An arginine near the end of a helix was the most distinctive residue of this site on the UPF0102 protein EAX62_08710, from Propionibacteriaceae. It offered a binder a positive charge, a long aliphatic stem and an accessible backbone. The rest of the site ran along the same helix and across to a neighbouring strand and loop.

Target sequence: MAINQRAAALGVHGEDIAAAHLETLGWRIIERNWRCPAGELDIIAWDEAARAIVFVEVKSRSSTAFGDPLEAITWRKQAKLRELATLWLRVTTPRVRNIRLDAMGVLLPRGGQPEVTHVRGIGA

Starting minibinder, 65 residues: MSREERKDREFYKFVLMILKDLKSRNMSVDRFAEEHPSIMAYLVEELKKRGKNMEALREAYMKLR

The predicted pose of the binder on its target:
Amino acid sequence: MAINQRAAALGVHGEDIAAAHLETLGWRIIERNWRCPAGELDIIAWDEAARAIVFVEVKSRSSTAFGDPLEAITWRKQAKLRELATLWLRVTTPRVRNIRLDAMGVLLPRGGQPEVTHVRGIGA
Amino acid sequence: MSREERKDREFYKFVLMILKDLKSRNMSVDRFAEEHPSIMAYLVEELKKRGKNMEALREAYMKLR
């Protein structure tokens, strides 16, 4: 069992949990794992209550030993996410006025239940 | 088709997508660079590997209809 396979499985599982969480909020998942050569966007969703398209960055960890999963989202990463989000908007041309960047931390302890932290409006 | 040729094809397809979008909005390559510095840095770095620079983007932009 390779370390890279476990890390990839953790990320995929965490993203599935994040998407399911958003759906429990009544959000609609527009697209997942949008990729271009310059980077990628994890989850793109519609928040009906806010009437906004939300770009959600997901970070998964198996423990809190290395701090909060969301502390890994630096100012530089947030800026790049905004550039990628703007590119997505330019190429898909949705009819919306509001966009937002969110972050979700997913803690996946071995033998325990997943814990989700959802921060709305990162880098505001 | 080799892996390198496939990567080149995907890269130029991405460049073309960006240039077509800019053309449709009457937006210059330089304006795009100001608004998307991280994406432009990626583009310039990849162009350098191919013996090109930002001038190649401007030239390609002008040739689009």
């Amino acid at each position: 069992m390779a370390i890279n396979q476990r890390a990839a499985a953790l990320g995929v599982h965490g993203e599935d949990i994040a998407a399911a969480h958003l759906e429990t909020l009544g959000w609609r998942i527009i697209e997942r794992n949008w990729r271009c050569p310059a980077g990628e966007l994890d989850i793109i969703a519609w928040d009906e209550a806010a009437r906004a398209i939300v770009f959600v960055e997901v970070k998964s960890r198996s423990s809190t030993a290395f701090g909060d999963p969301l502390e890994a989202i630096t100012w530089r990463k947030q800026a790049k996410l905004r550039e990628l989000a703007t590119l997505w908007l330019r190429v898909t041309t949705p009819r919306v006025r509001n966009i937002r960047l969110d972050a979700m931390g997913v803690l996946l302890p071995r033998g325990g239940q997943p814990e989700v932290t959802h921060v709305r409006g990162i880098g505001a | 088709m080799s892996r390198e040729e496939r990567k080149d094809r995907e890269f130029y397809k991405f460049v073309l997508m960006i240039l077509k979008d800019l053309k449709s909005r009457n937006m210059s390559v330089d304006r795009f660079a100001e608004e998307h510095p991280s994406i432009m840095a990626y583009l310039v770095e990849e162009l350098k590997k191919r013996g090109k620079n930002m001038e190649a983007l401007r030239e390609a932009y002008m040739k689009l209809r």

The structures and binding outcomes described here were all computed, and none was measured.

That arginine, target R90, began among binder D21, R25, M27 and E35. From the binder's first helix, F14 and M17 met a nonpolar patch around target L87. The binder's loop residue H36 and the start of its third helix gathered around target E83, while binder Y42 reached the loop at target P37 and A38.

## Candidate 1: Y42→S

Y42→S, in the binder's third helix, appeared to impair predicted binding severely. The tyrosine had rested against target P37 and A38 and hydrogen-bonded to that proline's backbone. With serine, the binder could not be placed reliably, probably because so short a side chain could neither cover the loop nor reach its backbone.

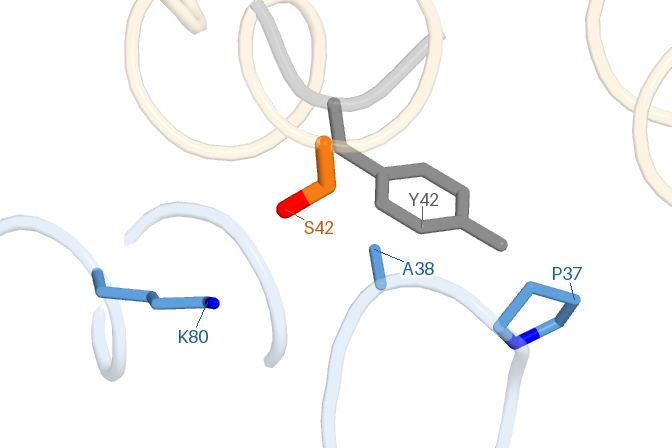
Y42→S beside target P37, A38 and K80, with the old side chain gray, the new one orange and target residues blue. These views use one predicted model apiece and draw its polar contacts as dashes; the description keeps to bonds found in a majority of the models.

## Candidate 2: H36→F

The binder loop mutation H36→F was predicted to be strongly affinity-enhancing. Histidine had touched target E83 and T86 and hydrogen-bonded to the E83 backbone. Phenylalanine gave up the bond but kept both neighbours and also reached R90. A nonpolar ring against the carbon-rich parts of these side chains was apparently worth more than the polar contact. This candidate became the current lead.

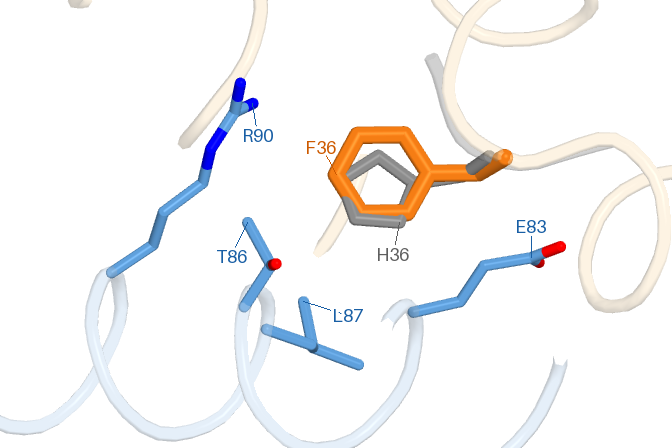
H36→F with target E83, T86, L87 and R90.

## Candidate 3: F36→E

After F36→E at the same position, the modelled interface was far less stable. The ring had lain across target E83, T86 and R90, and without it no dependable binding arrangement emerged. Glutamate presumably both removed nonpolar surface and brought a negative charge near target E83.

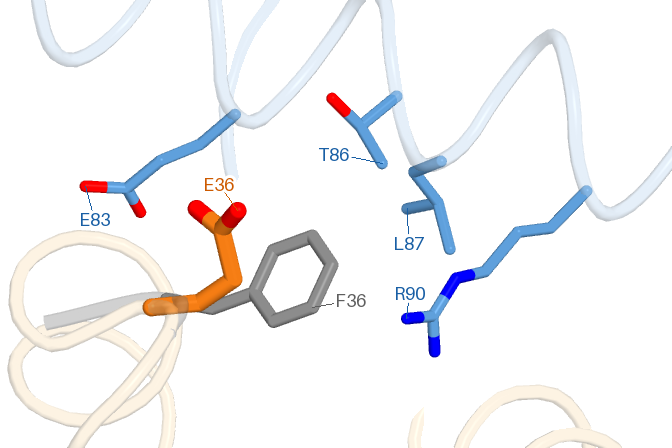
F36→E laid onto the earlier design's pose, with target E83, T86, L87 and R90.

## Candidate 4: M62→K

M62→K appeared to have essentially no effect on predicted binding. This position in the binder's fourth helix made no persistent contact with the target as either methionine or lysine, which probably explains why the added charge mattered so little. The mutation was not kept.

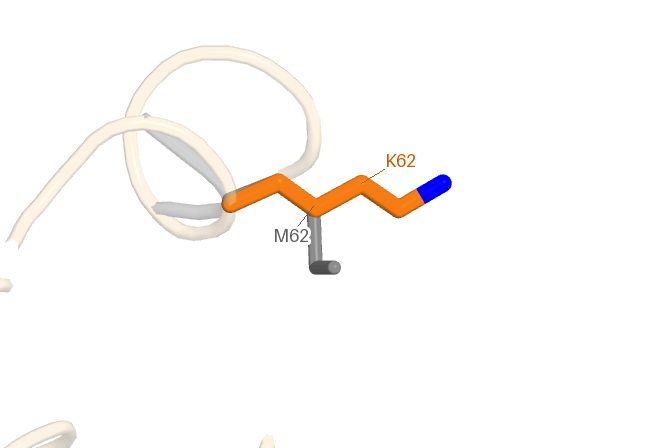
M62→K, with no target residue close enough to be drawn.

## Candidate 5: I39→R

The I39→R mutant came out as strongly affinity-reducing in the prediction. Near the start of the binder's third helix, isoleucine had nestled against target A38 and E83, with its backbone hydrogen-bonded to E83. The mutant had no trustworthy docked position. Although arginine could in principle pair with that glutamate, it was probably too long and polar for the space.

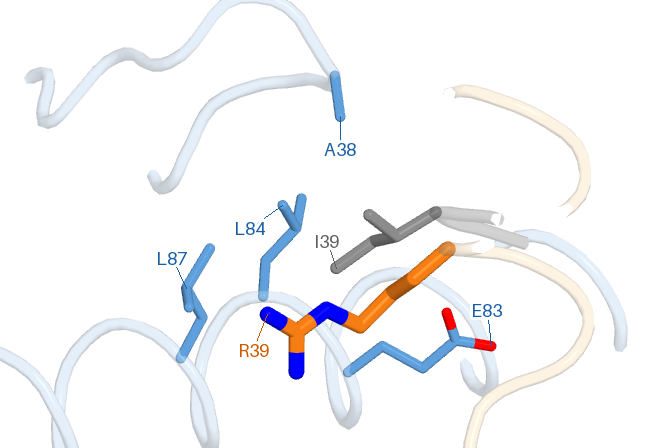
I39→R laid onto the earlier design's pose, with target A38, E83, L84 and L87.

## Candidate 6: S38→H

With S38→H in the binder's third helix, the computed interface was about as stable as before. Like serine, histidine touched target K80 and hydrogen-bonded to E83 through both backbone and side chain. It also leaned against E83, and binder I39 picked up target L84, but these additions brought no clear benefit. The current lead kept its serine.

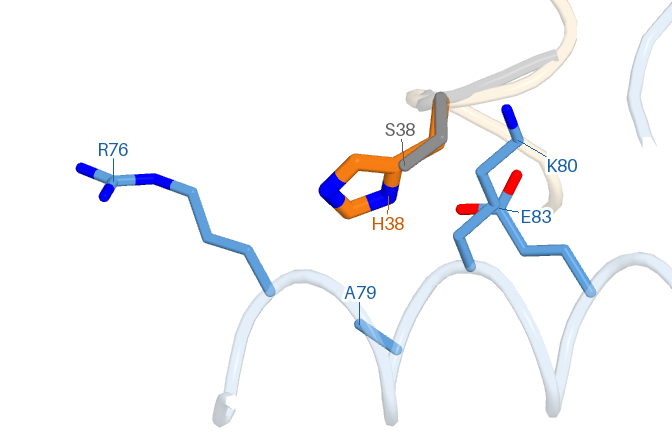
S38→H with target R76, A79, K80 and E83.

## Candidate 7: F36→Y

F36→Y appeared to weaken predicted binding. Tyrosine in the binder loop still met target E83 and T86 but lost phenylalanine's contact with R90, and the salt bridge from binder E35 to R90 also disappeared. Accommodating the extra hydroxyl may have disturbed the arrangement around the arginine.

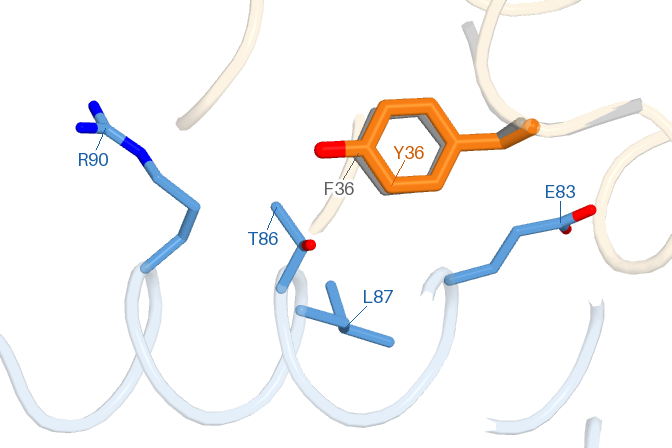
F36→Y with target E83, T86, L87 and R90.

## Candidate 8: D21→A

D21→A, in the binder's first helix, was predicted to reduce affinity sharply. In the current lead, aspartate lay against target R90 and formed a salt bridge with it, whereas alanine made no lasting contact. Binder F36 also lost R90, and binder S38 lost target K80. New contacts from binder F36 and I39 to target L87 did not compensate, suggesting that the aspartate helped organize the wider interface.

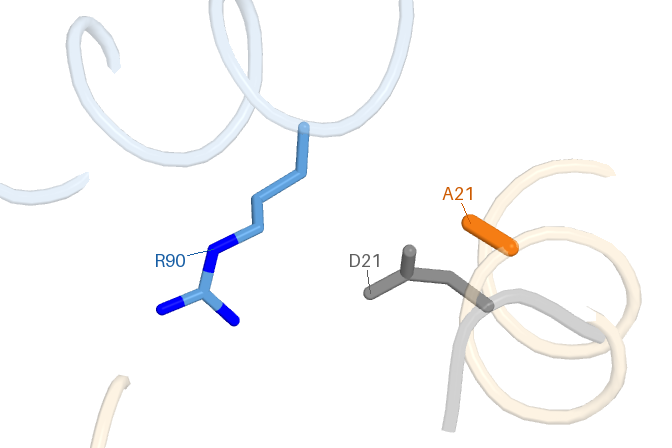
D21→A beside target R90.

## Candidate 9: D21→S

The modelled interface after D21→S was less stable than the current lead's. Serine only grazed target R90 and could not replace the salt bridge, although binder F36 gained target L87 and binder I39 gained L84. The penalty was smaller than with alanine, perhaps because the surrounding contacts survived, but both results pointed to a need for the carboxylate.

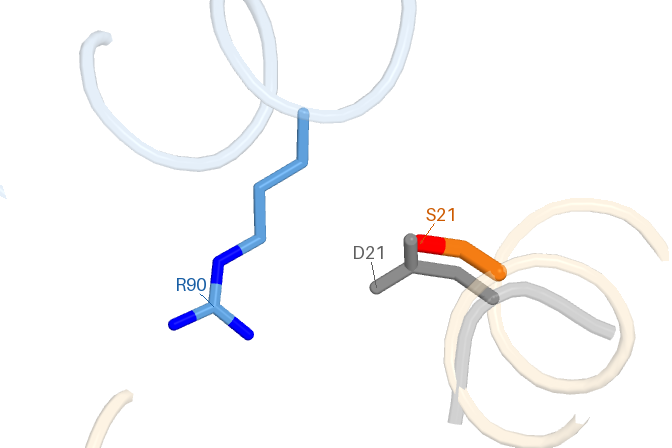
D21→S beside target R90.

## Candidate 10: M27→E

M27→E appeared to improve predicted binding. In the current lead, this binder loop methionine had only brushed target R90, and glutamate turned that marginal contact into a salt bridge. Binder R25 also regained the hydrogen bond to the R90 backbone seen in the starting design, while binder F36 and I39 reached target L87 and L84, respectively. Charge complementarity was the likeliest reason for the gain. This candidate, carrying H36→F as well, became the current lead.

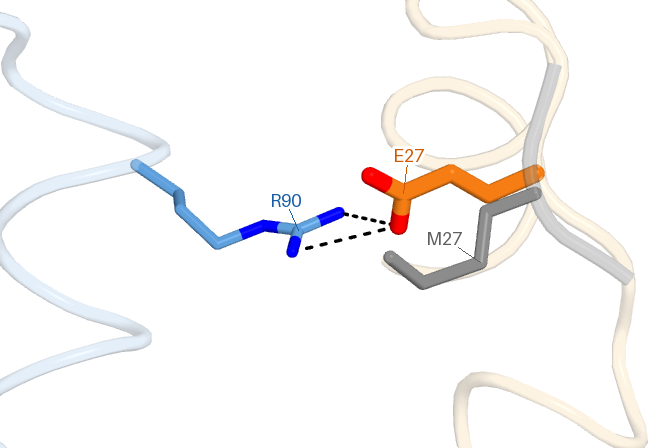
M27→E beside target R90.

## Candidate 11: F14→W

The prediction classed F14→W, in the binder's first helix, as strongly affinity-reducing. Phenylalanine had spanned from target C36, P37 and A38 to L87 on the helix. Tryptophan kept the strand and loop contacts but lost L87. Binder M17 also came away from L87, and binder D21 no longer nestled against target R90, as though the larger ring had nudged the first helix out of place.

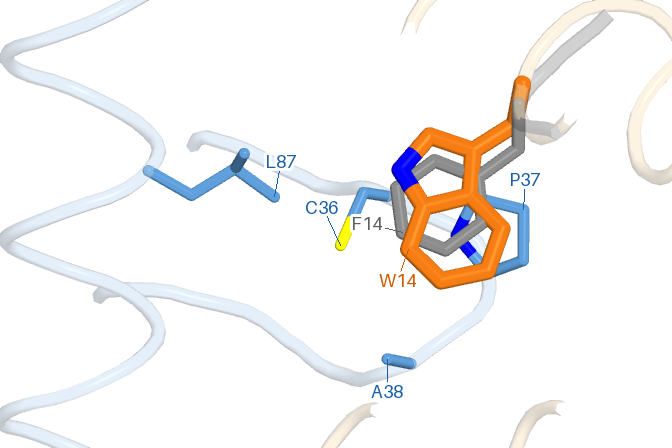
F14→W with target C36, P37, A38 and L87.

## Candidate 12: R25→L

After R25→L, also in the first helix, the interface was predicted to be less stable. Binder R25 had lain alongside target R90 and hydrogen-bonded to its backbone, despite their like charges. Leucine removed the repulsion but scarcely reached R90, so the lost bond and close contact probably outweighed any electrostatic relief.

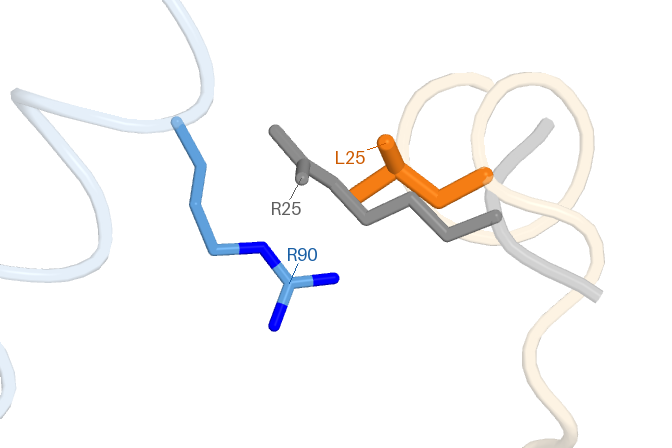
R25→L beside target R90.

## Candidate 13: R25→E

R25→E appeared to impair modelled binding. Reversing the binder's charge produced no salt bridge from this position: glutamate made only glancing contact with target R90, and the backbone hydrogen bond was gone. Together with the leucine result, this suggested that arginine's reach and ability to donate a hydrogen bond mattered more here than charge.

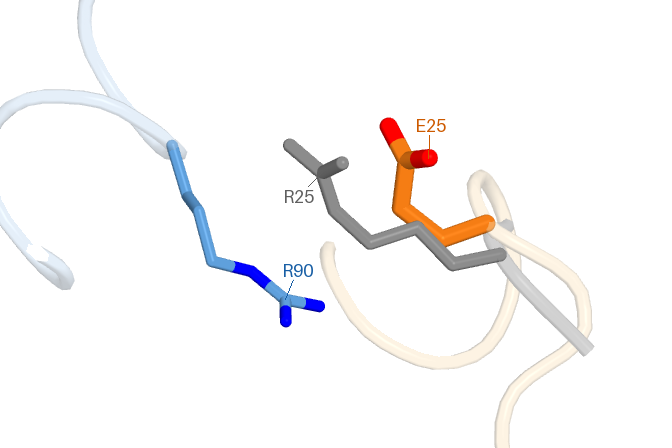
R25→E beside target R90.

## Candidate 14: I39→H

I39→H was computed to be strongly affinity-reducing. In the current lead, this binder isoleucine fitted among target A38, E83 and L84, with its backbone bonded to E83. Histidine left the binder's placement uncertain, so there were no new contacts to interpret. As with arginine, a polar side chain of different shape seemed a poor substitute for a branched hydrocarbon.

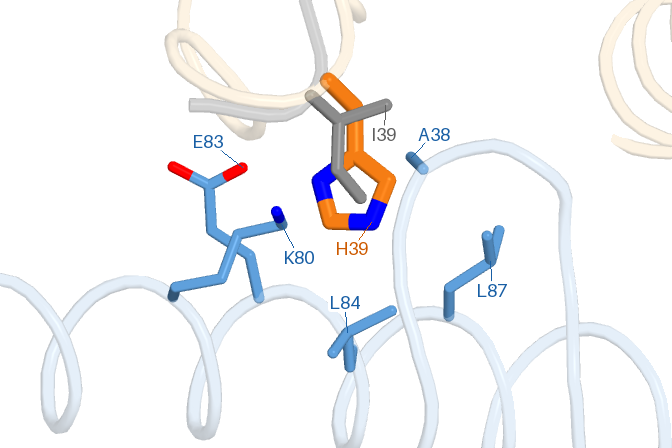
I39→H laid onto the earlier design's pose, with target A38, K80, E83, L84 and L87.

## Candidate 15: E27→L

The predicted interface after E27→L was less stable. The binder loop lost its salt bridge to target R90, and leucine merely skimmed the arginine, much as methionine had. This supported the inference that the position contributed through negative charge more than through bulk.

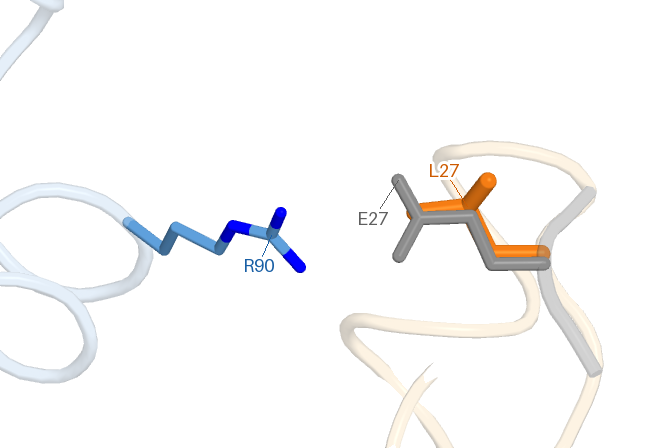
E27→L beside target R90.

## Candidate 16: Y12→F

Y12→F appeared to leave predicted binding about the same. Although it sat in the binder's first helix close to F14, neither ring engaged the target consistently, so the hydroxyl had no evident role at the interface. The current lead retained tyrosine.

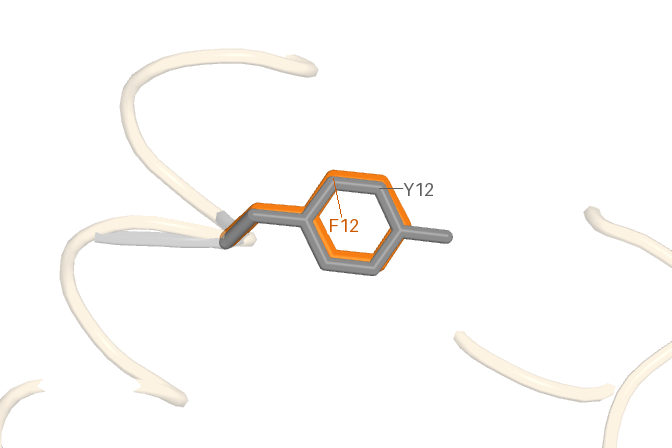
Y12→F, with no target residue near enough to be drawn.

## Candidate 17: E10→R

The E10→R mutant was predicted to be affinity-neutral. Both glutamate and arginine, early in the binder's first helix, made only faint contact with target P37. The position seemed too peripheral for even a charge reversal to matter, and the mutation was not carried forward.

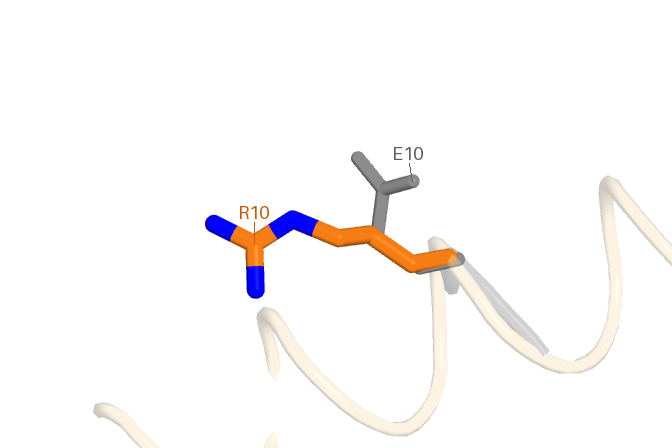
E10→R beside target P37.

## Candidate 18: F36→I

With F36→I, the computed interface was less stable. Phenylalanine had stretched from the binder loop across target E83, T86, L87 and R90, whereas isoleucine reached only E83. Binder F32 came into contact with R90 without making up the loss. Hydrophobicity alone was apparently insufficient, and the ring's breadth probably mattered too.

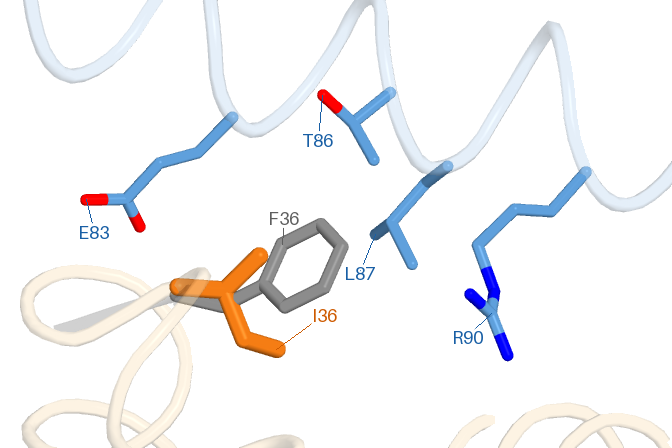
F36→I with target E83, T86, L87 and R90.

## The final design and what the target favored

The best design carried H36→F and M27→E. It was predicted to bind far better than the starting design, and its interface was modelled with confidence.

Final sequence: MSREERKDREFYKFVLMILKDLKSRNESVDRFAEEFPSIMAYLVEELKKRGKNMEALREAYMKLR

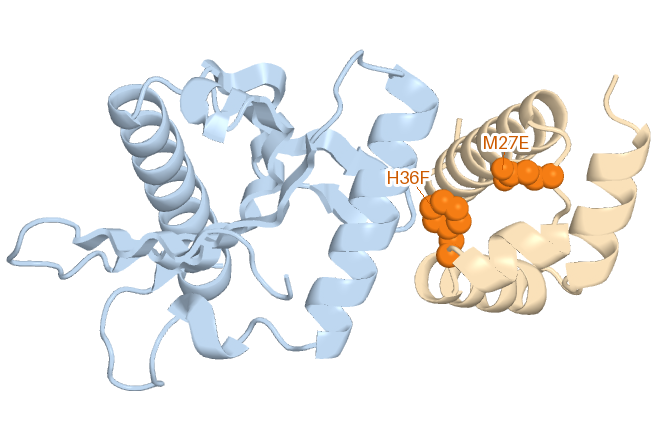
The whole final complex, with the target pale blue, the binder pale orange and the side chains changed by H36→F and M27→E as orange spheres.

The predictions favored a binder that surrounded target R90 with complementary chemistry. Acidic side chains at binder positions 21 and 27 formed salt bridges with it, as did E35, which was never mutated. Arginine at binder position 25 reached its backbone. At position 36, phenylalanine lay along the target helix from E83 to R90 and did better than histidine, glutamate, tyrosine or isoleucine.

Elsewhere, the predictions favored a close fit: phenylalanine at binder position 14 to link the target's loop and helix, a branched nonpolar isoleucine at 39, and tyrosine at 42 to cover the loop and bond to its backbone. Binder position 38 accepted serine or histidine, both hydrogen-bonding to target E83, while the mutations at 10, 12 and 62 made little difference. The changes to avoid, on this computed evidence, were neutral residues at 21 or 27, a larger ring at 14, polar residues at 39, a short side chain at 42, and replacing binder R25 merely because it sat near another positive charge.